Side-chain substitutions in a nanobody directed at PulF

The target is the type II secretory pathway component PulF from Rhodobacterales, possibly a single domain of it.

Target sequence: MTEEKKPKRPQQVFTLVIEVGRCAGDGLPKGATGAALMCYASGVDEAEAVRETVALLKTADMAPLDVSGYGTLEERLANGDEIDAEERALMQRALAENSVVVAQVTPFYD

Starting nanobody, numbered sequentially along the chain: QVQLQESGGGLVQAGGSLRLSCAASGNPSALKAVGWYRQAPGKEREFVAAIFRSGRTRYADSVKGRFTISRDNAKNTVYLQMNSLKPEDTAVYYCASGFPKYWGQGTQVTVSS

Here is the predicted structure of the unmutated complex.
């Protein structure tokens, strides 16, 4: 049984870009000073999607420093983003599992 | 529809300066996290600089101290100020939103010796 009786709101999938720094055990390549992560995160709104993503990254020993929200799948399509089948599938997976998918890691060497 | 358009490229002598612009039309969110990349003929596209929503910046080692990325939210535009240009900086420069696949068309920068 789930916890308290709150009205269920529909989950959506949000696209987020997270800047991370370095922490011991974060799994980022040697020599990198940080990275940008492109994530798809389930949530009822962006604030929830961001909170859950930040919490998950911290439990994975990462150091989130900044979050940029790019909206839902529908908003990205309305803005003219091209979303191919692979990206769409990752977004659907995040939504179906009520989870966060890290789709791309771009390390920095600065 | 979001469109990224780079401008400000051109031909400059070594030691000179250029300022590139990346303008977004449509959704202002396109410029929350913006990267500049460059690609010389026969080479892989490489990271140059990034600016994030908070104003945090990152730079490739090869441009650190010479290039400055900035954002003007009122104009919905990101800039790359390139000083002390070298022939090795010759490339097509692209801006990209959110480090996803969405890219501008590119602007040519040519630095002569």
């Amino acid at each position: 049984m789930t916890e308290e009786k709150k009205p269920k709101r529909p989950q959506q999938v949000f696209t987020l870009v997270i800047e991370v720094g370095r922490c011991a055990g974060d799994g980022l390549p040697k020599g990198a000073t940080g990275a940008a992560l492109m994530c798809y995160a389930s949530g009822v709104d962006e604030a929830e999607a961001v909170r859950e993503t930040v919490a998950l990254l911290k439990t994975a020993d990462m150091a989130p420093l900044d979050v940029s929200g790019y909206g839902t799948l529908e908003e990205r399509l309305a803005n003219g983003d091209e979303i191919d089948a692979e990206e769409r599938a990752l977004m659907q997976r995040a939504l179906a599992e009520n989870s966060v998918v890290v789709a791309q890691v771009t390390p920095f060497y600065d | 529809q979001v469109q990224l358009q780079e401008s400000g490229g051109g031909l400059v002598q070594a030691g000179g300066s250029l300022r590139l612009s990346c303008a977004a039309s449509g959704n202002p969110s396109a410029l929350k996290a913006v990267g500049w990349y460059r690609q010389a003929p026969g080479k892989e596209r490489e990271f140059v600089a990034a600016i994030f929503r908070s104003g945090r910046t990152r730079y490739a080692d090869s441009v650190k101290g010479r290039f400055t990325i900035s954002r003007d939210n009122a104009k919905n535009t990101v800039y790359l100020q390139m000083n002390s240009l070298k022939p090795e900086d010759t490339a097509v420069y692209y801006c990209a939103s959110g480090f996803p696949k969405y890219w501008g068309q590119g602007t040519q920068v040519t630095v002569s010796s």

All structures and binding effects described here are computed predictions, not measurements.

(1) With K101→D in place, the binder is predicted to bind worse than the starting design, which serves as the first template. In CDR3, K101 forms a salt bridge with target D84. Aspartate reverses the charge beside an acidic patch, so repulsion is a plausible reason why no reliable pose emerges.

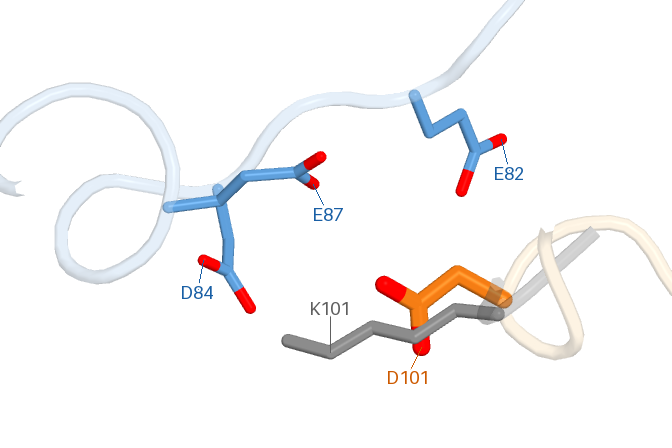
K101→D on the template's pose near target E82, D84 and E87, with the old side chain gray, the new one orange and target residues blue. The close-ups each come from a single predicted structure, whose polar contacts are dashed; the discussion ignores those that don't recur across predictions.

(2) The result for Y59→R is improved predicted binding, and this variant becomes the template. In CDR2, tyrosine grazes target Y109 and D110, while arginine grazes only D110. A positive charge may suit that acidic chain end, but the contacts explain little: binder A33 stops packing against target Y70, and binder K101 loses its salt bridge and lies near the like-charged target R76.

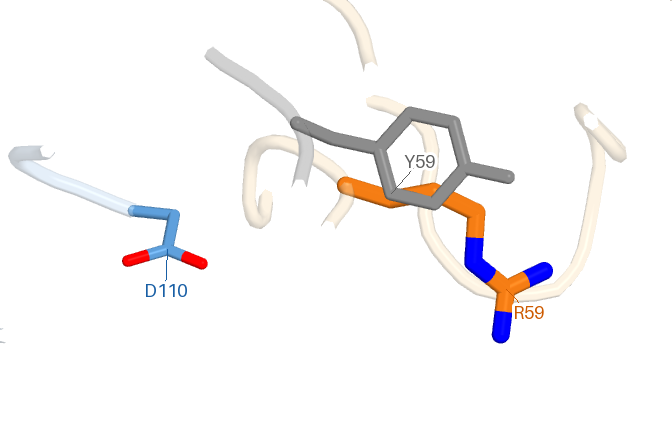
Y59→R beside target D110.

(3) When F52→I and F99→W are tried together, modelled binding drops sharply. F52 in CDR2 lies against target E19, D66 and F108, and F99 in CDR3 against V17, A36 and F108. The variant has no dependable pose. Isoleucine gives up a flat ring and tryptophan demands more room, so either could spoil the fit.

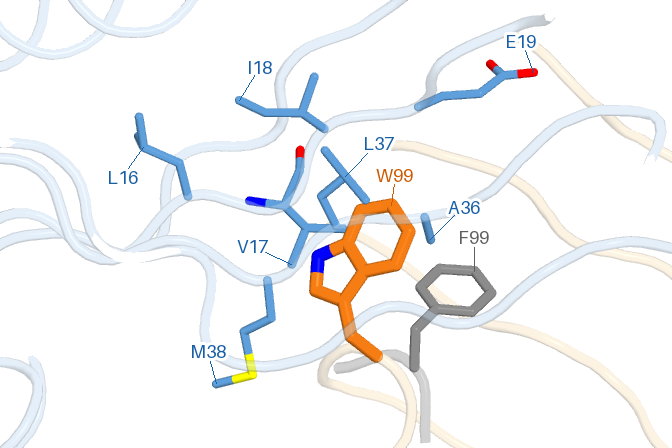
F99→W on the template's pose, near target V17, A36, L37 and M38.

(4) Binding after K32→Y is predicted to be greatly reduced. The CDR1 lysine hydrogen-bonds to the backbone of target G69, whereas the tyrosine variant cannot be placed with confidence. The rigid ring may fit poorly with the loops as they stand in this template.

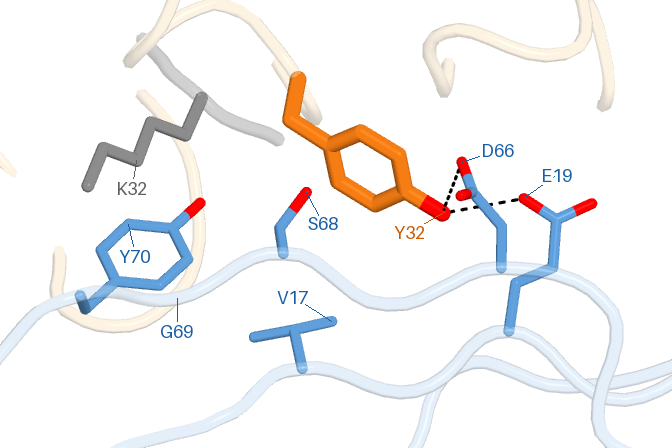
K32→Y near target S68, G69 and Y70.

(5) With R58→K, the binder is expected to bind far worse. R58 in CDR2 forms salt bridges with target E19 and D110, hydrogen-bonds to T33 and rests against F108. Lysine keeps the charge yet yields no trustworthy pose, which suggests that arginine's broad guanidinium group is needed to engage several partners at once.

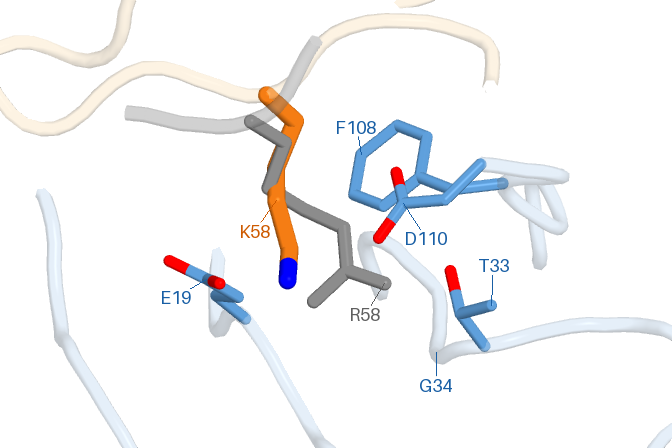
R58→K among target E19, T33, F108 and D110.

(6) For S29→F with K32→A, both in CDR1, the prediction is much improved binding, and the pair enters the template. Serine only brushes target Y70, whereas phenylalanine packs against Y70 and G71. A32 trades lysine's bond to target G69 for a backbone hydrogen bond to S68 and packing against S68 and Y70. Binder S97 gains a hydrogen bond to target Y70, although binder R53 loses one to target V67. Closer packing around Y70 may account for the gain, but neither substitution can be credited alone.

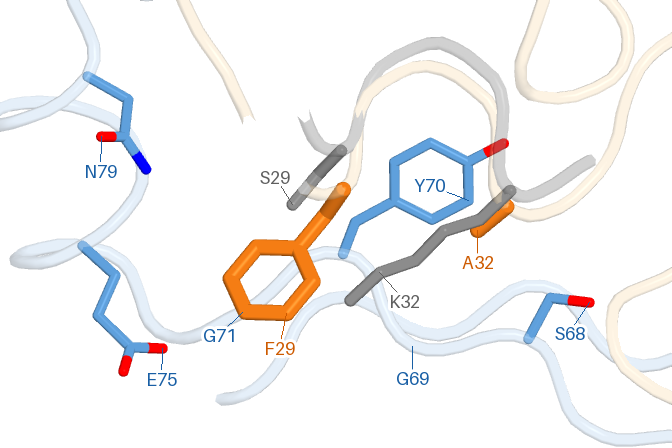
S29→F and K32→A near target S68, G69, Y70 and G71.

(7) On combining A32→Y with R53→I, computed binding falls steeply. A32 and the CDR2 residue R53 both pack against target S68 and hydrogen-bond to it through their backbones. A bulky ring and a branched side chain might disturb this close approach in the present template, but the pose is too uncertain to say which matters.

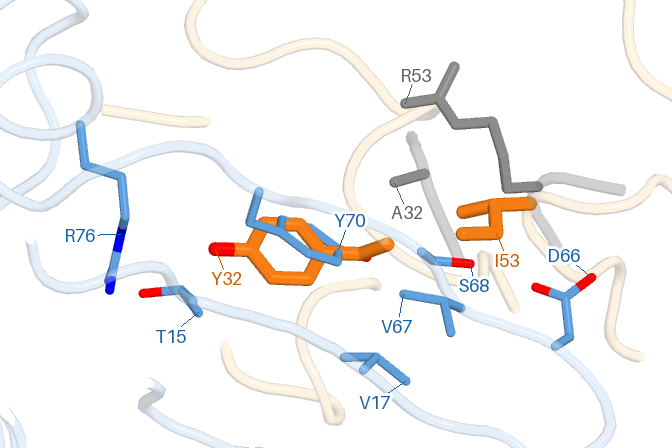
A32→Y and R53→I on the template's pose, near target D66, S68 and Y70.

(8) After A32→Y and R56→S, predicted binding is much weaker, with no well-defined pose. Besides replacing the alanine against target S68 and Y70, this variant removes a CDR2 arginine that packs against target L65 and E19 and forms a salt bridge with the latter. Serine has neither the reach nor the charge to do so, although its share of the loss is unresolved.

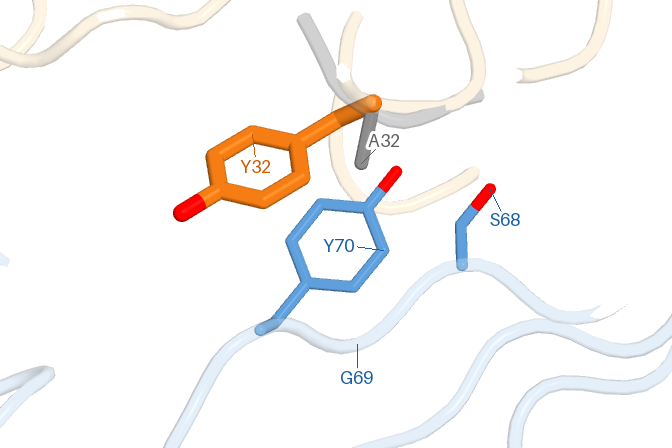
A32→Y beside target S68, G69 and Y70.

(9) Carrying R56→G and Y102→F, the binder is modelled as binding far worse. Glycine keeps no lasting contact where arginine engages target E19 and L65. In CDR3, Y102 packs against target Y70 and D81 and hydrogen-bonds to D81; phenylalanine, lacking the hydroxyl, merely skims R76 and D81. Both substitutions remove a polar bond to an acidic residue, and either may be responsible.

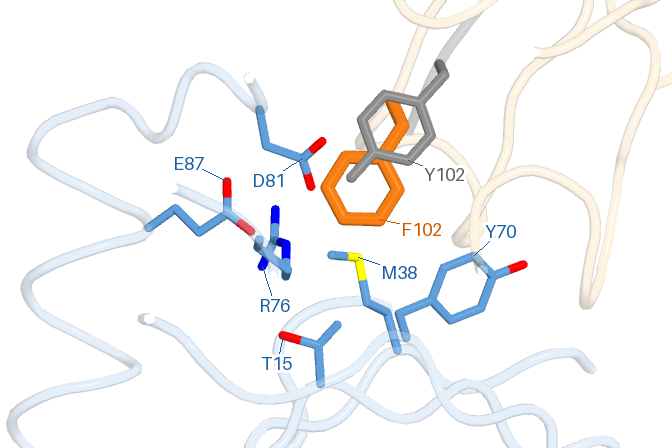
Y102→F near target Y70, R76 and D81.

(10) The net effect of L31→R is poorer predicted binding. The CDR1 leucine makes no persistent contact, while arginine gains a salt bridge with target E46 and a backbone hydrogen bond with G69. However, binder Q1, N27 and F29 lose their packing against target E82, N79 and Y70, respectively. The new bonds apparently do not repay the disturbance nearby.

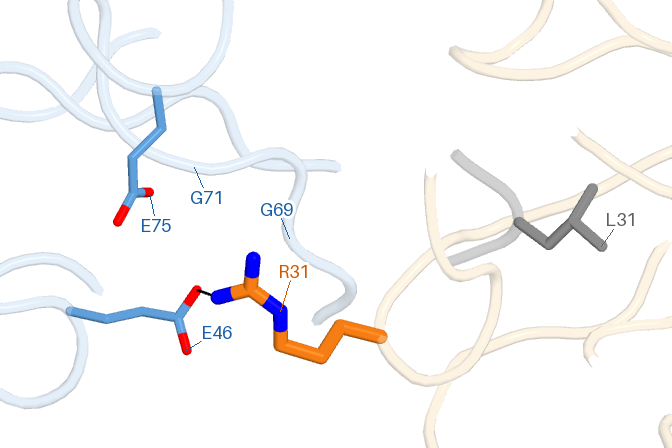
L31→R near target E46 and G69, with the template laid onto the new pose.

(11) When N27→D is paired with A50→G, modelled binding declines severely and no credible pose remains. N27 in CDR1 lies against target N79, and A50 in CDR2 just reaches target F108. Aspartate brings negative charge toward target D81, while glycine may loosen the binder's backbone; the two effects cannot be separated.

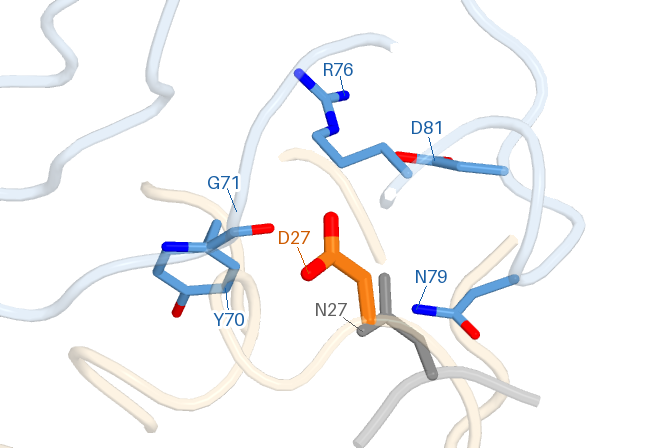
N27→D on the template's pose, near target R76, N79 and D81.

(12) Binding after N27→T and R56→K is computed to be greatly reduced. The binder adopts a different pose, in which T27 retains asparagine's contact with target N79, adds G80 and hydrogen-bonds to D81. K56 rests against target F108, without arginine's salt bridge to E19 or packing against L65. Every variant lacking R56 fares badly, pointing to a preference for arginine, though each carries a second substitution.

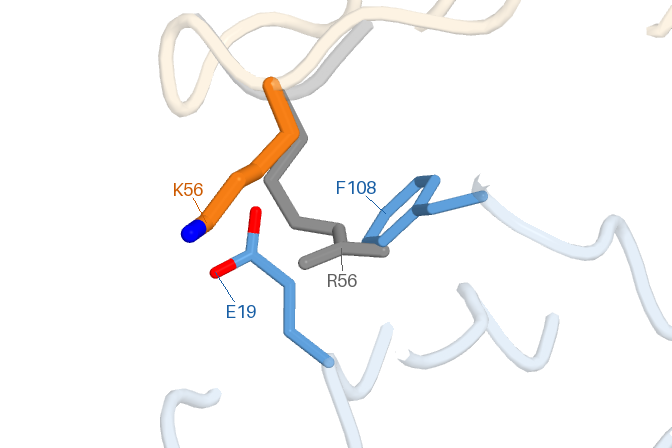
R56→K near target E19 and F108, with the template laid onto the new pose.

(13) With A33→K in place, the binder is predicted to bind much worse. This CDR1 alanine packs against target V17 while its backbone hydrogen-bonds to Y70. The lysine variant has no reliable pose, probably because a long, charged side chain is ill suited to this close, nonpolar contact.

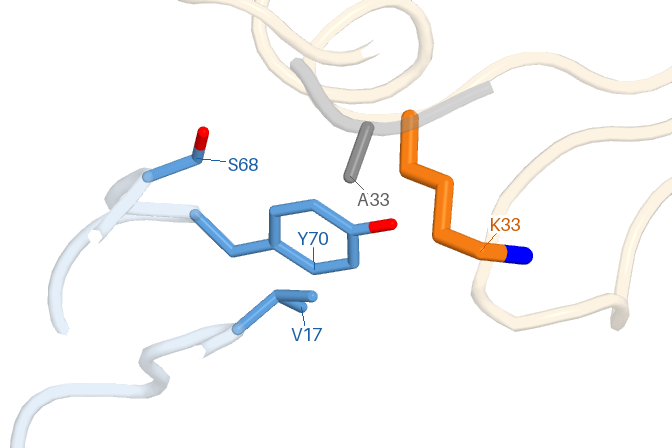
A33→K near target V17, S68 and Y70.

(14) The result for A33→N with P100→M is far poorer predicted binding, again without a settled pose. P100 in CDR3 only grazes target Q104 and T106, but its rigidity may help shape the loop. Asparagine, like lysine, is larger and more polar than the alanine facing target V17, which fits a preference for a small residue without proving it.

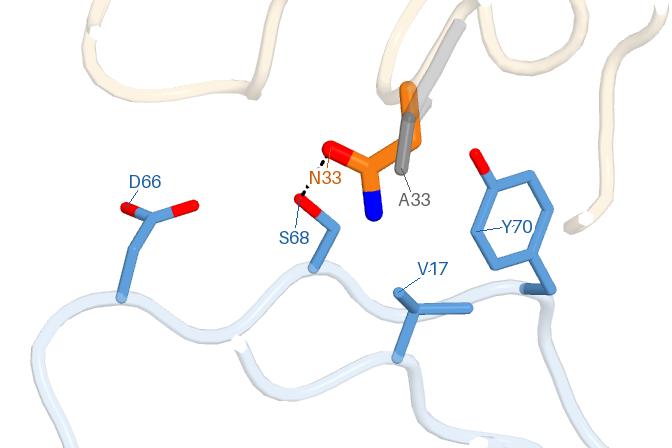
A33→N near target V17, S68 and Y70.

(15) When F29→I and G98→I are tried, modelled binding rises, and both are carried forward. The pose shifts: where F29 touches target Y70 and G71, I29 packs against M38, Y70, R76 and D81, with a backbone hydrogen bond to D81. In CDR3, glycine's backbone bond to target Y70 gives way to isoleucine packing against T106 and F108. Binder N27 and P28 gain contacts along target G80 to E82, while binder Q1 loses some. Added hydrophobic packing is a plausible cause, though the individual contributions are unknown.

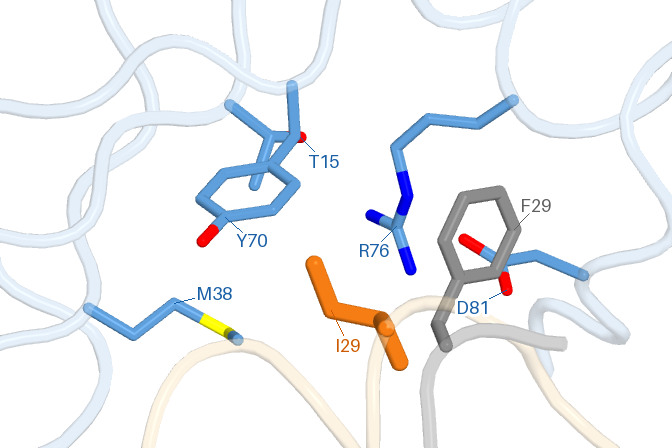
F29→I among target M38, Y70, R76 and D81, with the template laid onto the new pose.

(16) After S54→T and R58→H, expected binding is much weaker and the pose is unresolved. S54 in CDR2 hydrogen-bonds to target D66; threonine keeps the hydroxyl but adds a branch. Histidine, short and mostly neutral, is unlikely to reproduce arginine's bonds to target E19, T33 and D110. This agrees with variant 5, although threonine may also contribute.

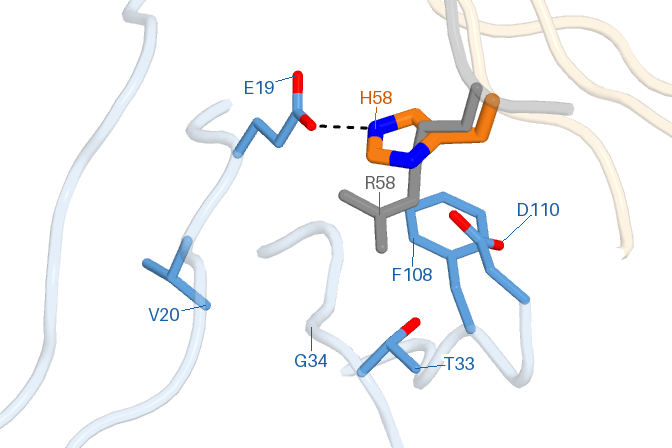
R58→H among target E19, T33, F108 and D110.

(17) With A32→Y and P100→H, the binder is predicted to bind better, and this variant becomes the template. Alanine packs against target V17 and Y70, tyrosine against Y70 alone, and neither residue at position 100 holds a lasting contact. The pose shifts again, with binder Q1 hydrogen-bonding to target N79 and D81 as binder N27 and P28 lose contacts there. These changes do not clearly explain the gain. Y32 is present in the unfavorable variants 4, 7 and 8, so its acceptance here probably depends on the surrounding sequence and pose.

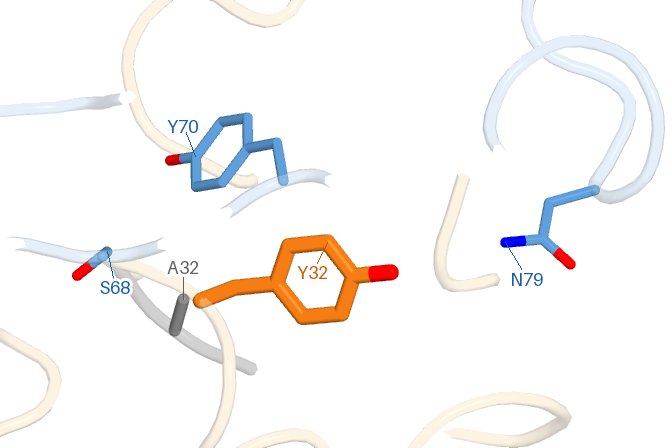
A32→Y near target S68, Y70 and N79, with the template laid onto the new pose.

Variant 17 is the best design overall, with a confidently modelled interface and far better predicted binding than the start. Its net substitutions are S29→I, K32→Y, Y59→R, G98→I and P100→H.

Final sequence: QVQLQESGGGLVQAGGSLRLSCAASGNPIALYAVGWYRQAPGKEREFVAAIFRSGRTRRADSVKGRFTISRDNAKNTVYLQMNSLKPEDTAVYYCASIFHKYWGQGTQVTVSS

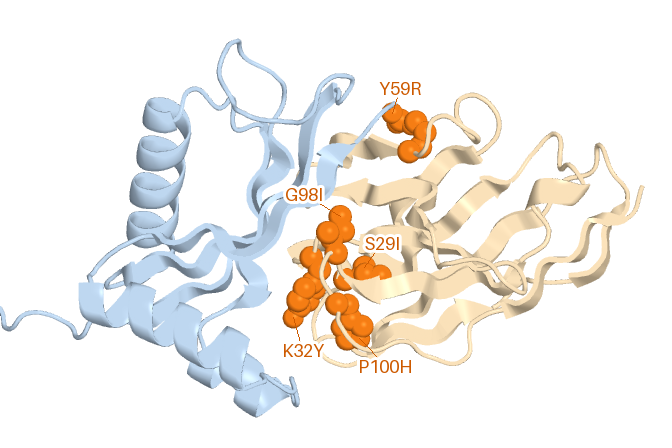
The final complex, with the target pale blue, the binder pale orange and side chains that differ from the start as orange spheres.

Against this target, the predictions favor a basic CDR2. Binder R58 bridges target E19 and D110, supported by R56 at E19, R59 at D110 and R53 at E46, while the small, polar S54 bonds to target D66. Phenylalanines supply much of the packing: binder F47 and F52 against target F108, and F99 across target V17, A36 to M38 and Q104 to T106. Target Y70 is held by the backbones of binder A33 and I98 and by packing from Y32 and S97. At the target's acidic edge, binder K101 pairs with D84 and E87, and the hydroxyl-bearing Y102 bonds to E82.

The clearest changes to avoid in the binder are lysine at 58 or 33, aspartate at 101 and arginine at 31. Evidence from paired substitutions also argues for retaining R56, F52 and F99. Hydrophobic residues at 29 and 98 accompany predicted gains, although I29 makes no notable contact in the final pose, and tyrosine at 32 appears to suit only some sequence contexts.